The starting design is a helical minibinder of 94 residues, modelled against the gamma-butyrobetaine hydroxylase-like N-terminal domain-containing protein from Lipirellulaceae's reference sequence shown here.

Target sequence: MSIISAPRDVQALRGESVLRIVWPDREDRLAFRFARGECQCAQCVNEWTGARILDPETVPLDITIEQMELVGAYAVRIHWSDGHQSGLYTWERLRKLGEQSTSSGSAS

Starting binder: SAEERAALAELRLIRREIRKKSPAAVREAFIDWLRDNRDEITKYFSDEQIDDLIDFAENMSDKHAKDDLRIIIDMMGKYLPAALLREFRRRLRQ

Computed backbone of the complex, before any changes:
């Protein structure tokens, strides 16, 4: 499989502060604060060096997702409660973050 | 691999070109590249995926266009040969 397809489901579980992602072969739960700190837009990451501009320690502990919108078949835009709305997360990126969180069981 | 390194080099150059151009110019180059190179791109992405990319680019706002396209082309570049990426860069430079 050359490209990651959209998951079967993506849910912002605000009561648990987790983004739940259901893939055909696994389920991942990404804490909101973790996902926010991993944003790859040009405001959060230096696009030339790959170095993180956003300090994850500055993300509010109570950060939440205000809305999500699908962007084509490849990504979701997340609107965060800290006002950050330029965050585009490809399904490929979200899959890698899920695998990163459970690295012992997901090698492929 | 040498092919992966070549593709990453092209992606860095593409990011530089995107920064220099207007949102409309980047969007137009992306759509034209998909249409003109469809036979080669479909070796890596399905026809439906290519149609979805064209539709996405046609309907995107100028506000997000350059950032979104940079992210999407970075994703696509993990699967595409450097030659196809170089053709996209050539279009951006025109």
């Amino acid at each position: 499989m050359s490209i990651i397809s959209a998951p079967r489901d993506v849910q912002a579980l605000r009561g648990e502060s987790v983004l739940r992602i259901v893939w055909p072969d696994r389920e991942d739960r990404l804490a909101f604060r973790f996902a926010r700190g991993e944003c790859q837009c040009a405001q959060c990451v230096n696009e030339w060096t790959g170095a993180r501009i956003l300090d994850p320690e500055t993300v509010p502990l109570d950060i939440t997702i205000e809305q999500m919108e699908l962007v084509g078949a490849y990504a979701v835009r997340i609107h965060w409660s800290d006002g950050h709305q330029s965050g585009l997360y490809t399904w490929e990126r979200l899959r890698k973050l899920g695998e990163q969180s459970t690295s012992s069981g997901s090698a492929s | 691999s040498a092919e992966e390194r070549a593709a990453l080099a092209e992606l860095r150059l593409i990011r530089r070109e995107i920064r220099k151009k207007s949102p409309a110019a980047v969007r137009e180059a992306f759509i034209d590249w998909l249409r003109d190179n469809r036979d080669e791109i479909t070796k890596y992405f399905s026809d439906e995926q290519i149609d979805d990319l064209i539709d996405f680019a046609e309907n995107m706002s100028d506000k997000h266009a350059k950032d979104d396209l940079r992210i999407i082309i970075d994703m696509m570049g993990k699967y595409l040969p450097a030659a196809l990426l170089r053709e996209f860069r050539r279009r951006l430079r025109q």

Binder helix 4 makes most of the contacts, running across the target's Cys41, Glu47, Arg77, Leu88, Thr90 and Glu92. Helix 3 lies against target Val71, Ala73 and Tyr74, while arginines on helix 1 reach target Glu47 and Trp48. The binder's Phe45, Met75 and Tyr79 gather around target Ile3. All structures and binding outcomes here are computed, with no experimental measurement behind them. Each candidate is built on the incumbent, the best design so far, and compared with it.

The first candidate, carrying F56T and K78N, is likely a better binder than the starting design. On helix 3, Phe56 rests on target Val71, whereas the smaller Thr56 lies against target Tyr74, and binder Asp52 gains a hydrogen bond to the backbone of target Ala73. On helix 4, Asn78 replaces the lysine's salt bridge to target Glu92 with a hydrogen bond. Less bulk at position 56 may let helix 3 settle closer, although either mutation could be responsible. Both are carried forward.

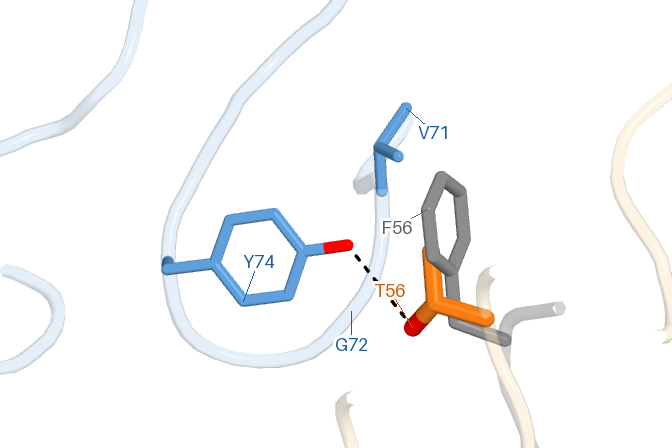
F56T beside target Val71, Gly72 and Tyr74, with the old side chain in gray, the new one in orange and target residues in blue, as in every close-up. These views use one predicted model apiece and draw its polar contacts as dashes; the description keeps to bonds found in a majority of the models.

According to the model, R19L with I71V likely diminishes binding. Leu19 keeps the arginine's contact with target Trp48 and adds Glu47. Binder Val71 still meets target Leu88, but binder Asp67 loses contact with target Ala42. Valine is one carbon shorter than isoleucine and may fill this site under helix 4 less well. Neither mutation is kept.

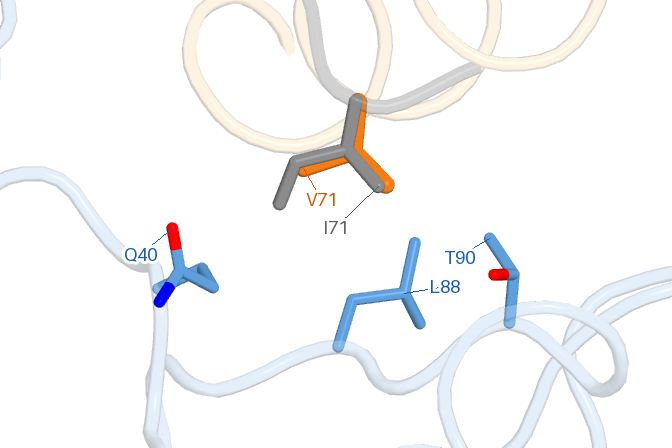
I71V with target Gln40, Leu88 and Thr90.

Evaluated together, R15I and R70M are predicted to hurt binding severely. In the incumbent, Arg15 grazes target Glu47 and Trp48, while Arg70 hydrogen-bonds to the backbone of target Gln40 and lies against Glu47. The candidate cannot be placed on the target with confidence, so its contacts are unknown. Removing two positive charges near a glutamate is a plausible cause, and the incumbent stays.

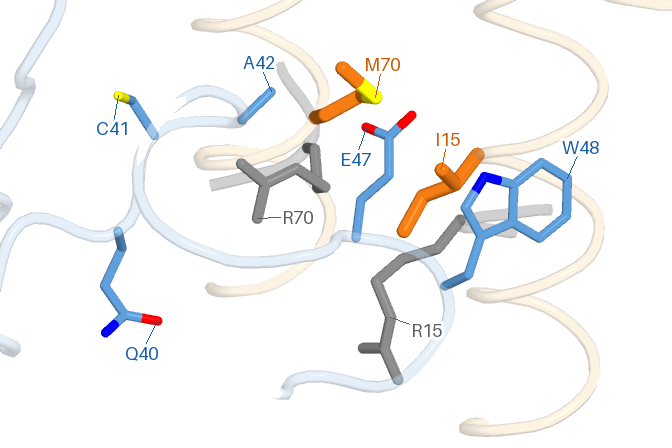
R70M and R15I with target Gln40, Cys41, Ala42, Glu47 and Trp48.

For the D67P and R70I candidate, the predicted result is a loss relative to the incumbent. Asp67 sits against target Cys41 and Ala42 and hydrogen-bonds to the Ala42 backbone, whereas Pro67 holds no lasting contact and may distort helix 4. Ile70 cannot make the arginine's bond to target Gln40 and only brushes Glu47. These losses apparently outweigh any relief from removing Asp67's negative charge near target Glu47.

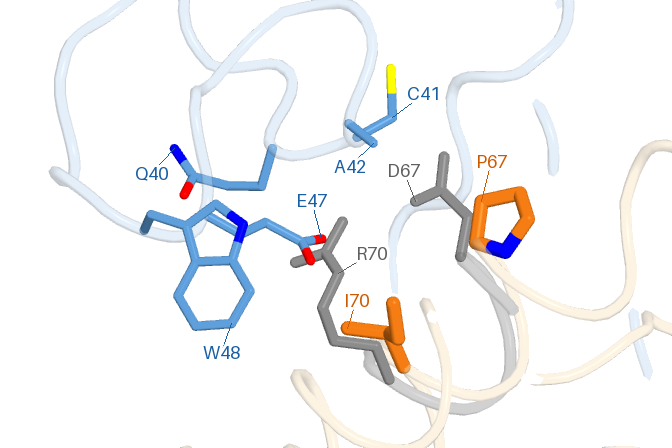
R70I and D67P with target Gln40, Cys41, Ala42, Glu47 and Trp48.

Against the incumbent, R19L with F45E is computed to be about equivalent, and is not adopted. Leu19 again lies against target Glu47 and Trp48, and loop residue Glu45 preserves the phenylalanine's contact with target Ile3. Unless the effects cancel, both positions tolerate a change of chemistry, which points to I71V as the likelier cause of the loss seen with R19L and I71V.

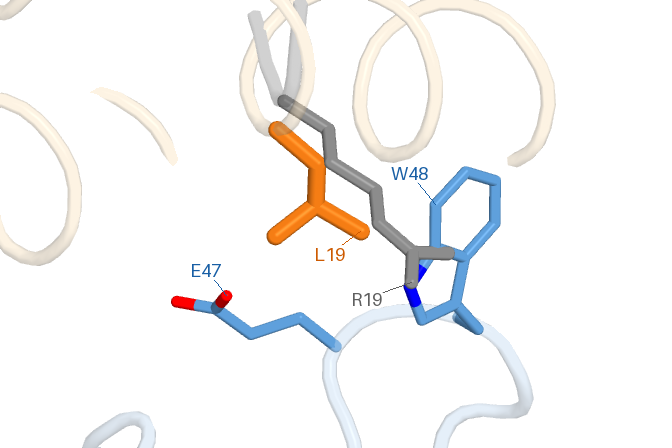
R19L with target Glu47 and Trp48.

With A57M and M76L in place, the binder is predicted to outperform the incumbent. Neither position, on helices 3 and 4 respectively, holds a steady target contact before or after. Elsewhere, binder Thr56 gains target Val71, Asp67 no longer sits close to the like charge of target Glu47, and Met75 loses target Ile3 and Tyr74. The effect may be indirect, through packing between the binder's helices. Both mutations join the incumbent.

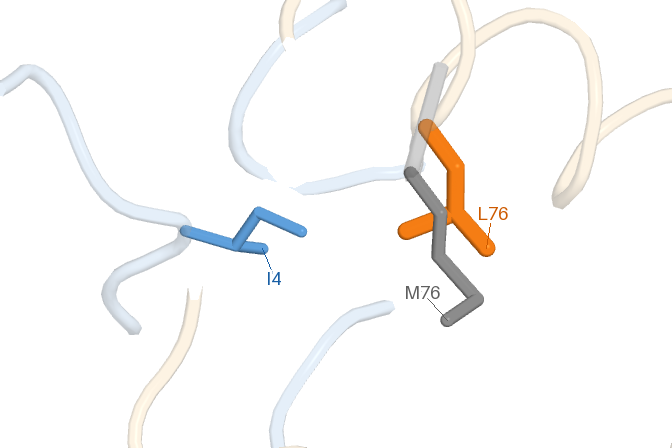
M76L with target Ile4.

The candidate with L53F and I72V is likely a better binder than the incumbent. Position 53 on helix 3 and position 72 on helix 4 both touch target Tyr74, before and after. Phenylalanine offers the tyrosine a broad aromatic surface, and the smaller valine may make room for it, but the unchanged contacts do not establish this. The pair is carried forward.

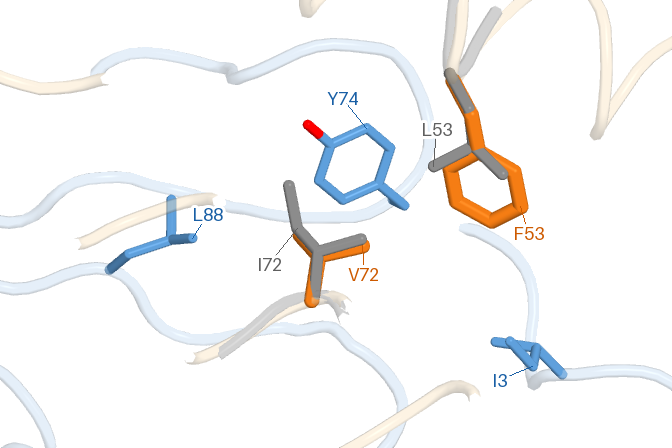
I72V and L53F with target Ile3, Tyr74 and Leu88.

The model suggests that T42V with R89V has little effect on binding. These positions on helices 2 and 5 make no stable contact with the target, whether polar or hydrophobic, and the incumbent is unchanged.

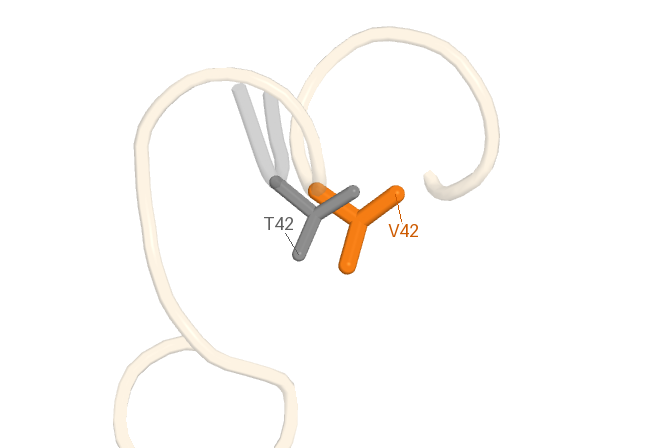
T42V, with no target residue close enough to be drawn.

On evaluation, D32A and D55R together neither help nor hurt predicted binding. The mutations, on helices 2 and 3, make the binder more positive, but neither the old nor the new side chains engage the target. They are not retained.

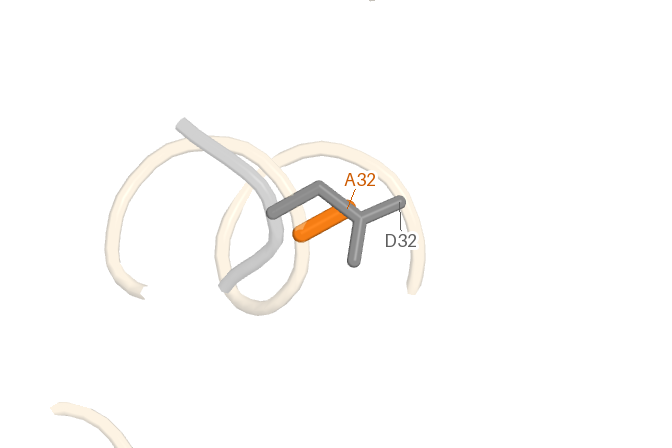
D32A, with no target residue near enough to appear.

For E4R with A83K, the modelled result is parity with the incumbent, which stays. These sites on helices 1 and 5 also lie off the interface. Added positive charge seems to bring nothing where it has no partner on the target.

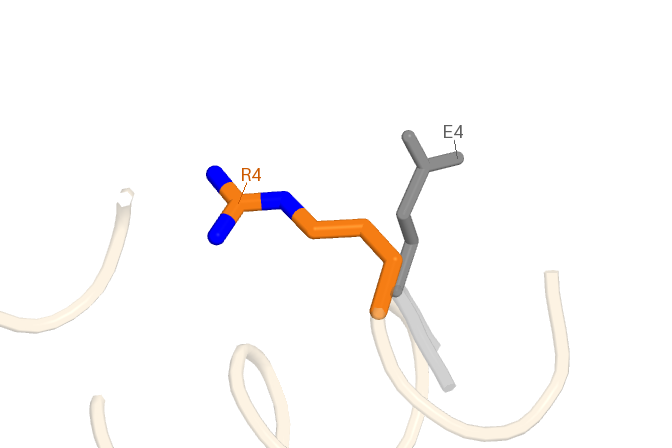
E4R, with no target residue in drawing range.

Relative to the incumbent, D67Y with R70M is computed to be worse. Tyr67 touches target Ala42 but gives up the aspartate's backbone hydrogen bond and its contact with Cys41. Met70 loses the bond to target Gln40 and scarcely reaches Glu47. Binder Ile71 also loses target Gln40, and Met75 loses target Glu92. Bulk appears to be a poor substitute for polar groups that fit this loop's exposed backbone.

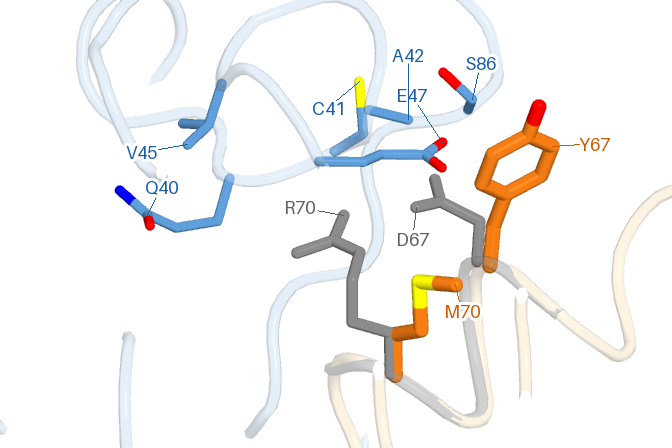
D67Y and R70M with target Gln40, Cys41, Ala42, Val45, Glu47 and Ser86.

With T56F and H64T in place, the binder is predicted to underperform the incumbent by a wide margin. The restored Phe56 touches target Val71 and Tyr74 but not Gly72, and binder Asp52 loses both target Gly72 and its bond to the Ala73 backbone. Thr64 on helix 4 keeps the histidine's contact with target Arg77. A new salt bridge from binder Arg70 to target Glu47 does not compensate. The Asp52 bond appeared with Thr56 and vanishes without it, suggesting that a large ring crowds this turn of the target, though H64T may contribute.

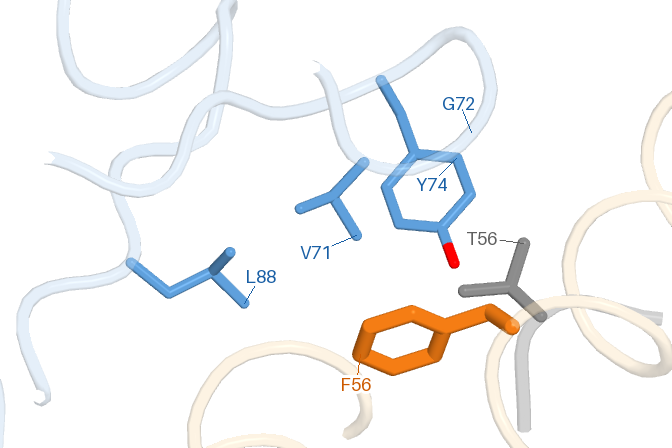
T56F with target Val71, Gly72, Tyr74 and Leu88.

The candidate with F45Y and L76A is likely a far poorer binder than the incumbent. Tyr45 still rests on target Ile3, while Ala76 loses the leucine's slight touch on it. Contacts shift widely: binder Thr56 gains a hydrogen bond to target Tyr74 but loses Val71, Ile71 loses target Gln40, and Met75 trades target Glu92 for Tyr74. Truncating Leu76 may leave a cavity that unsettles the helices, although the tyrosine's effect is not separated.

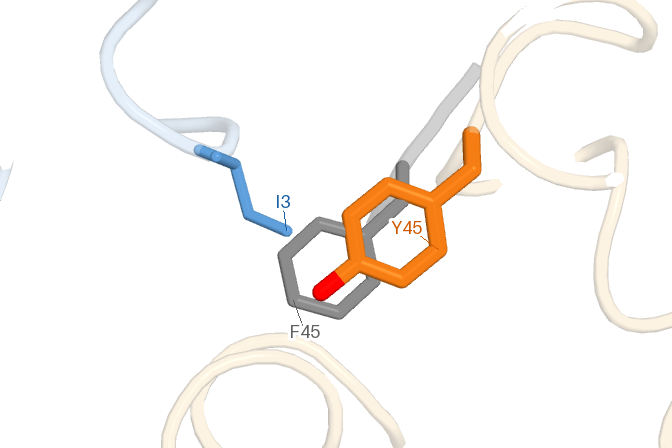
F45Y with target Ile3.

According to the model, R19L with D68T likely diminishes binding sharply. In this incumbent Arg19 forms a salt bridge with target Glu47 and rests on Trp48, whereas Leu19 only skims Glu47. Thr68 on helix 4 keeps contact with target Leu88, but reduces the aspartate's salt bridge with target Arg77 to a hydrogen bond. Helix 3 also loses contacts with target Val71, Gly72 and Ala73. The earlier tolerance of R19L casts suspicion on D68T, though two charge pairs are lost here.

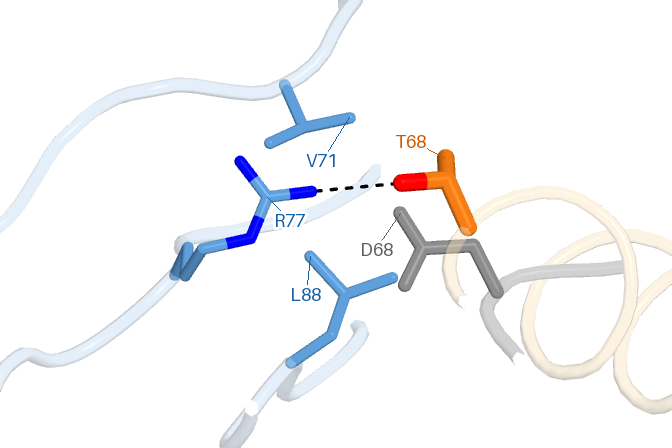
D68T with target Val71, Arg77 and Leu88.

Evaluated as a pair, W33F and F53L hurt predicted binding. Position 33 on helix 2 stays clear of the target, and Leu53 touches target Tyr74 as the phenylalanine does, so the contacts do not explain the loss. It is consistent with a preference for an aromatic ring at 53, or with a structural role for Trp33.

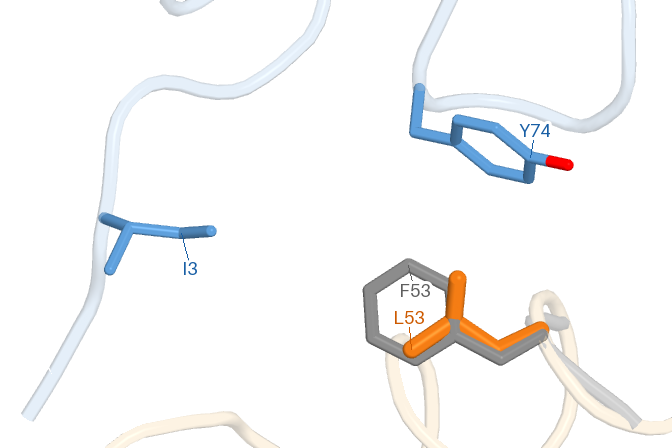
F53L with target Ile3 and Tyr74.

For R16V with I71V, the computed result is a loss relative to the incumbent. Val16 retains the arginine's contact with target Trp48. Binder Val71 keeps target Leu88 but no longer reaches Gln40, and nearby Asp67 loses target Cys41 and its bond to the Ala42 backbone. As before, shortening Ile71 coincides with a looser hold on this target loop.

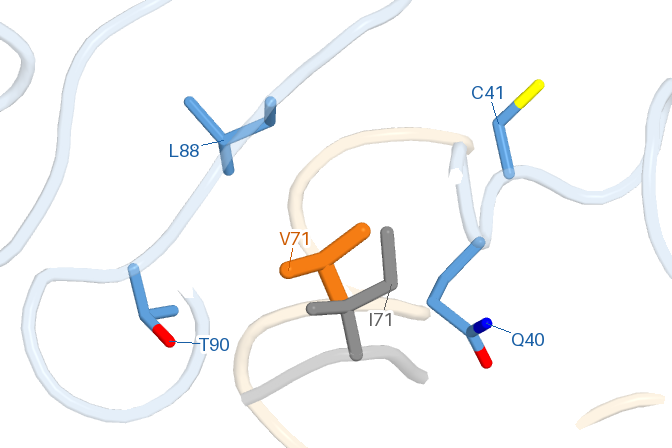
I71V with target Gln40, Cys41, Leu88 and Thr90.

Compared with the incumbent, R70H with I71T is predicted to be worse. His70 keeps neither the arginine's bond to target Gln40 nor its contact with Glu47, and Thr71 holds target Leu88 but loses Gln40. Binder Asp67 again gives up target Cys41 and the Ala42 hydrogen bond. Both replacements are probably too short to reach the loop.

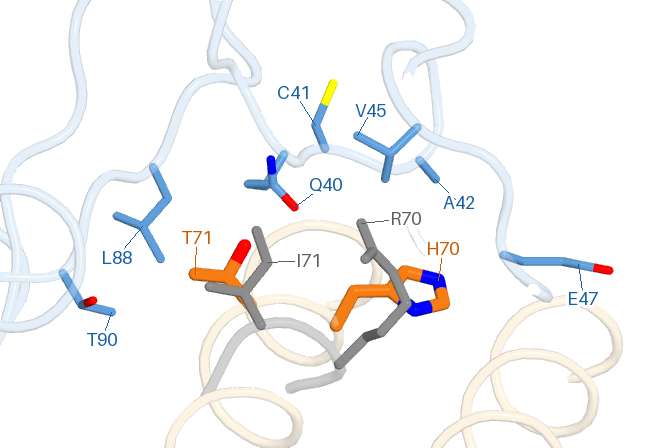
I71T and R70H with target Gln40, Cys41, Ala42, Val45, Glu47, Leu88 and Thr90.

With D52S and N78D in place, the binder falls far below the incumbent in predicted binding. Ser52 preserves the hydrogen bond to the target's Ala73 backbone but loses the aspartate's packing against Gly72 and Ala73. Asp78 abandons the hydrogen bond to target Glu92 for a salt bridge with target Lys96. Repulsion from Glu92 and thinner packing at the turn could each outweigh that new pair.

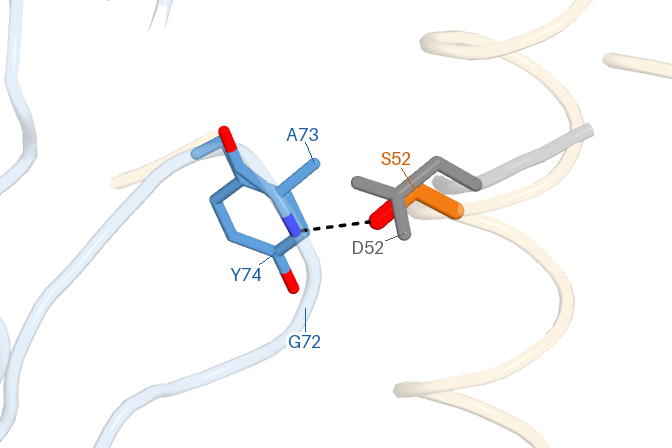
D52S with target Gly72, Ala73 and Tyr74.

The candidate with Y44W and F45Y is likely a poorer binder than the incumbent. On helix 2, Tyr44 grazes target Met1 and Ser2, while Trp44 grazes Ser2 and Ile3. Tyr45 keeps target Ile3 and adds a hydrogen bond to target Glu92, as binder Arg19 loses its packing on target Glu47. These contacts do not clearly account for the loss, and neither mutation is kept.

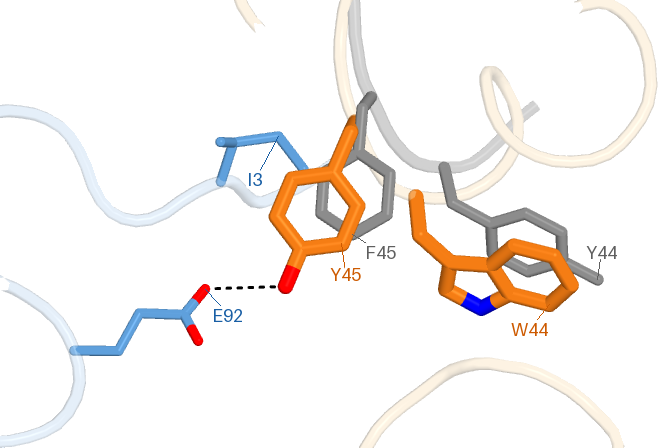
F45Y and Y44W with target Ile3 and Glu92.

The best design overall carries L53F, F56T, A57M, I72V, M76L and K78N. It is predicted to bind far better than the starting design, and its interface is modelled with confidence.

Final binder: SAEERAALAELRLIRREIRKKSPAAVREAFIDWLRDNRDEITKYFSDEQIDDFIDTMENMSDKHAKDDLRIVIDMLGNYLPAALLREFRRRLRQ

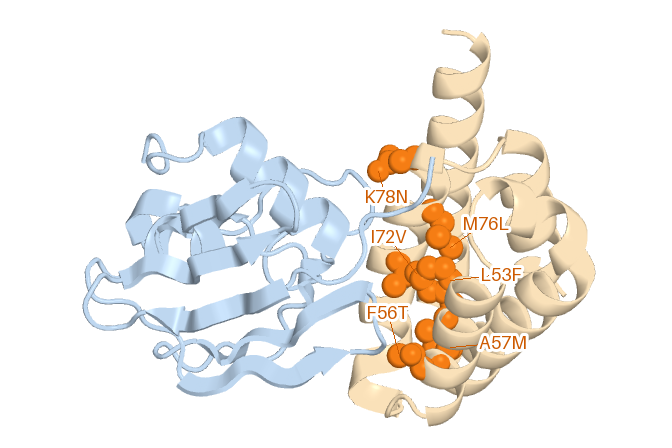
The final complex, with the target in pale blue, the binder in pale orange and side chains that differ from the start as orange spheres.

Because mutations came in pairs, the preferences at individual positions are inferences. The predictions favor a binder anchored by helix 4. It uses Asp67 and Arg70 to hydrogen-bond to the target backbone at Ala42 and Gln40, Asp68 to pair with target Arg77, and a full-length Ile71 to span target Gln40 and Leu88. Farther along, Met75 and Tyr79 cover target Ile3, and neutral Asn78 bonds to target Glu92. Along target Val71 to Tyr74, the favored arrangement is Asp52 bonded to the backbone, a compact Thr56, and aromatic Phe53 with Val72 against the tyrosine. Met57 and Leu76 may support this surface from within, while helix 1 arginines cover target Glu47 and Trp48.

The predictions disfavor replacing binder Asp67, Asp68 or Arg70, shortening Ile71 or Leu76, restoring a bulky ring at 56, and placing an acid at 78. Both candidates with Tyr45 also fare worse, and charge changes away from the interface bring no predicted gain.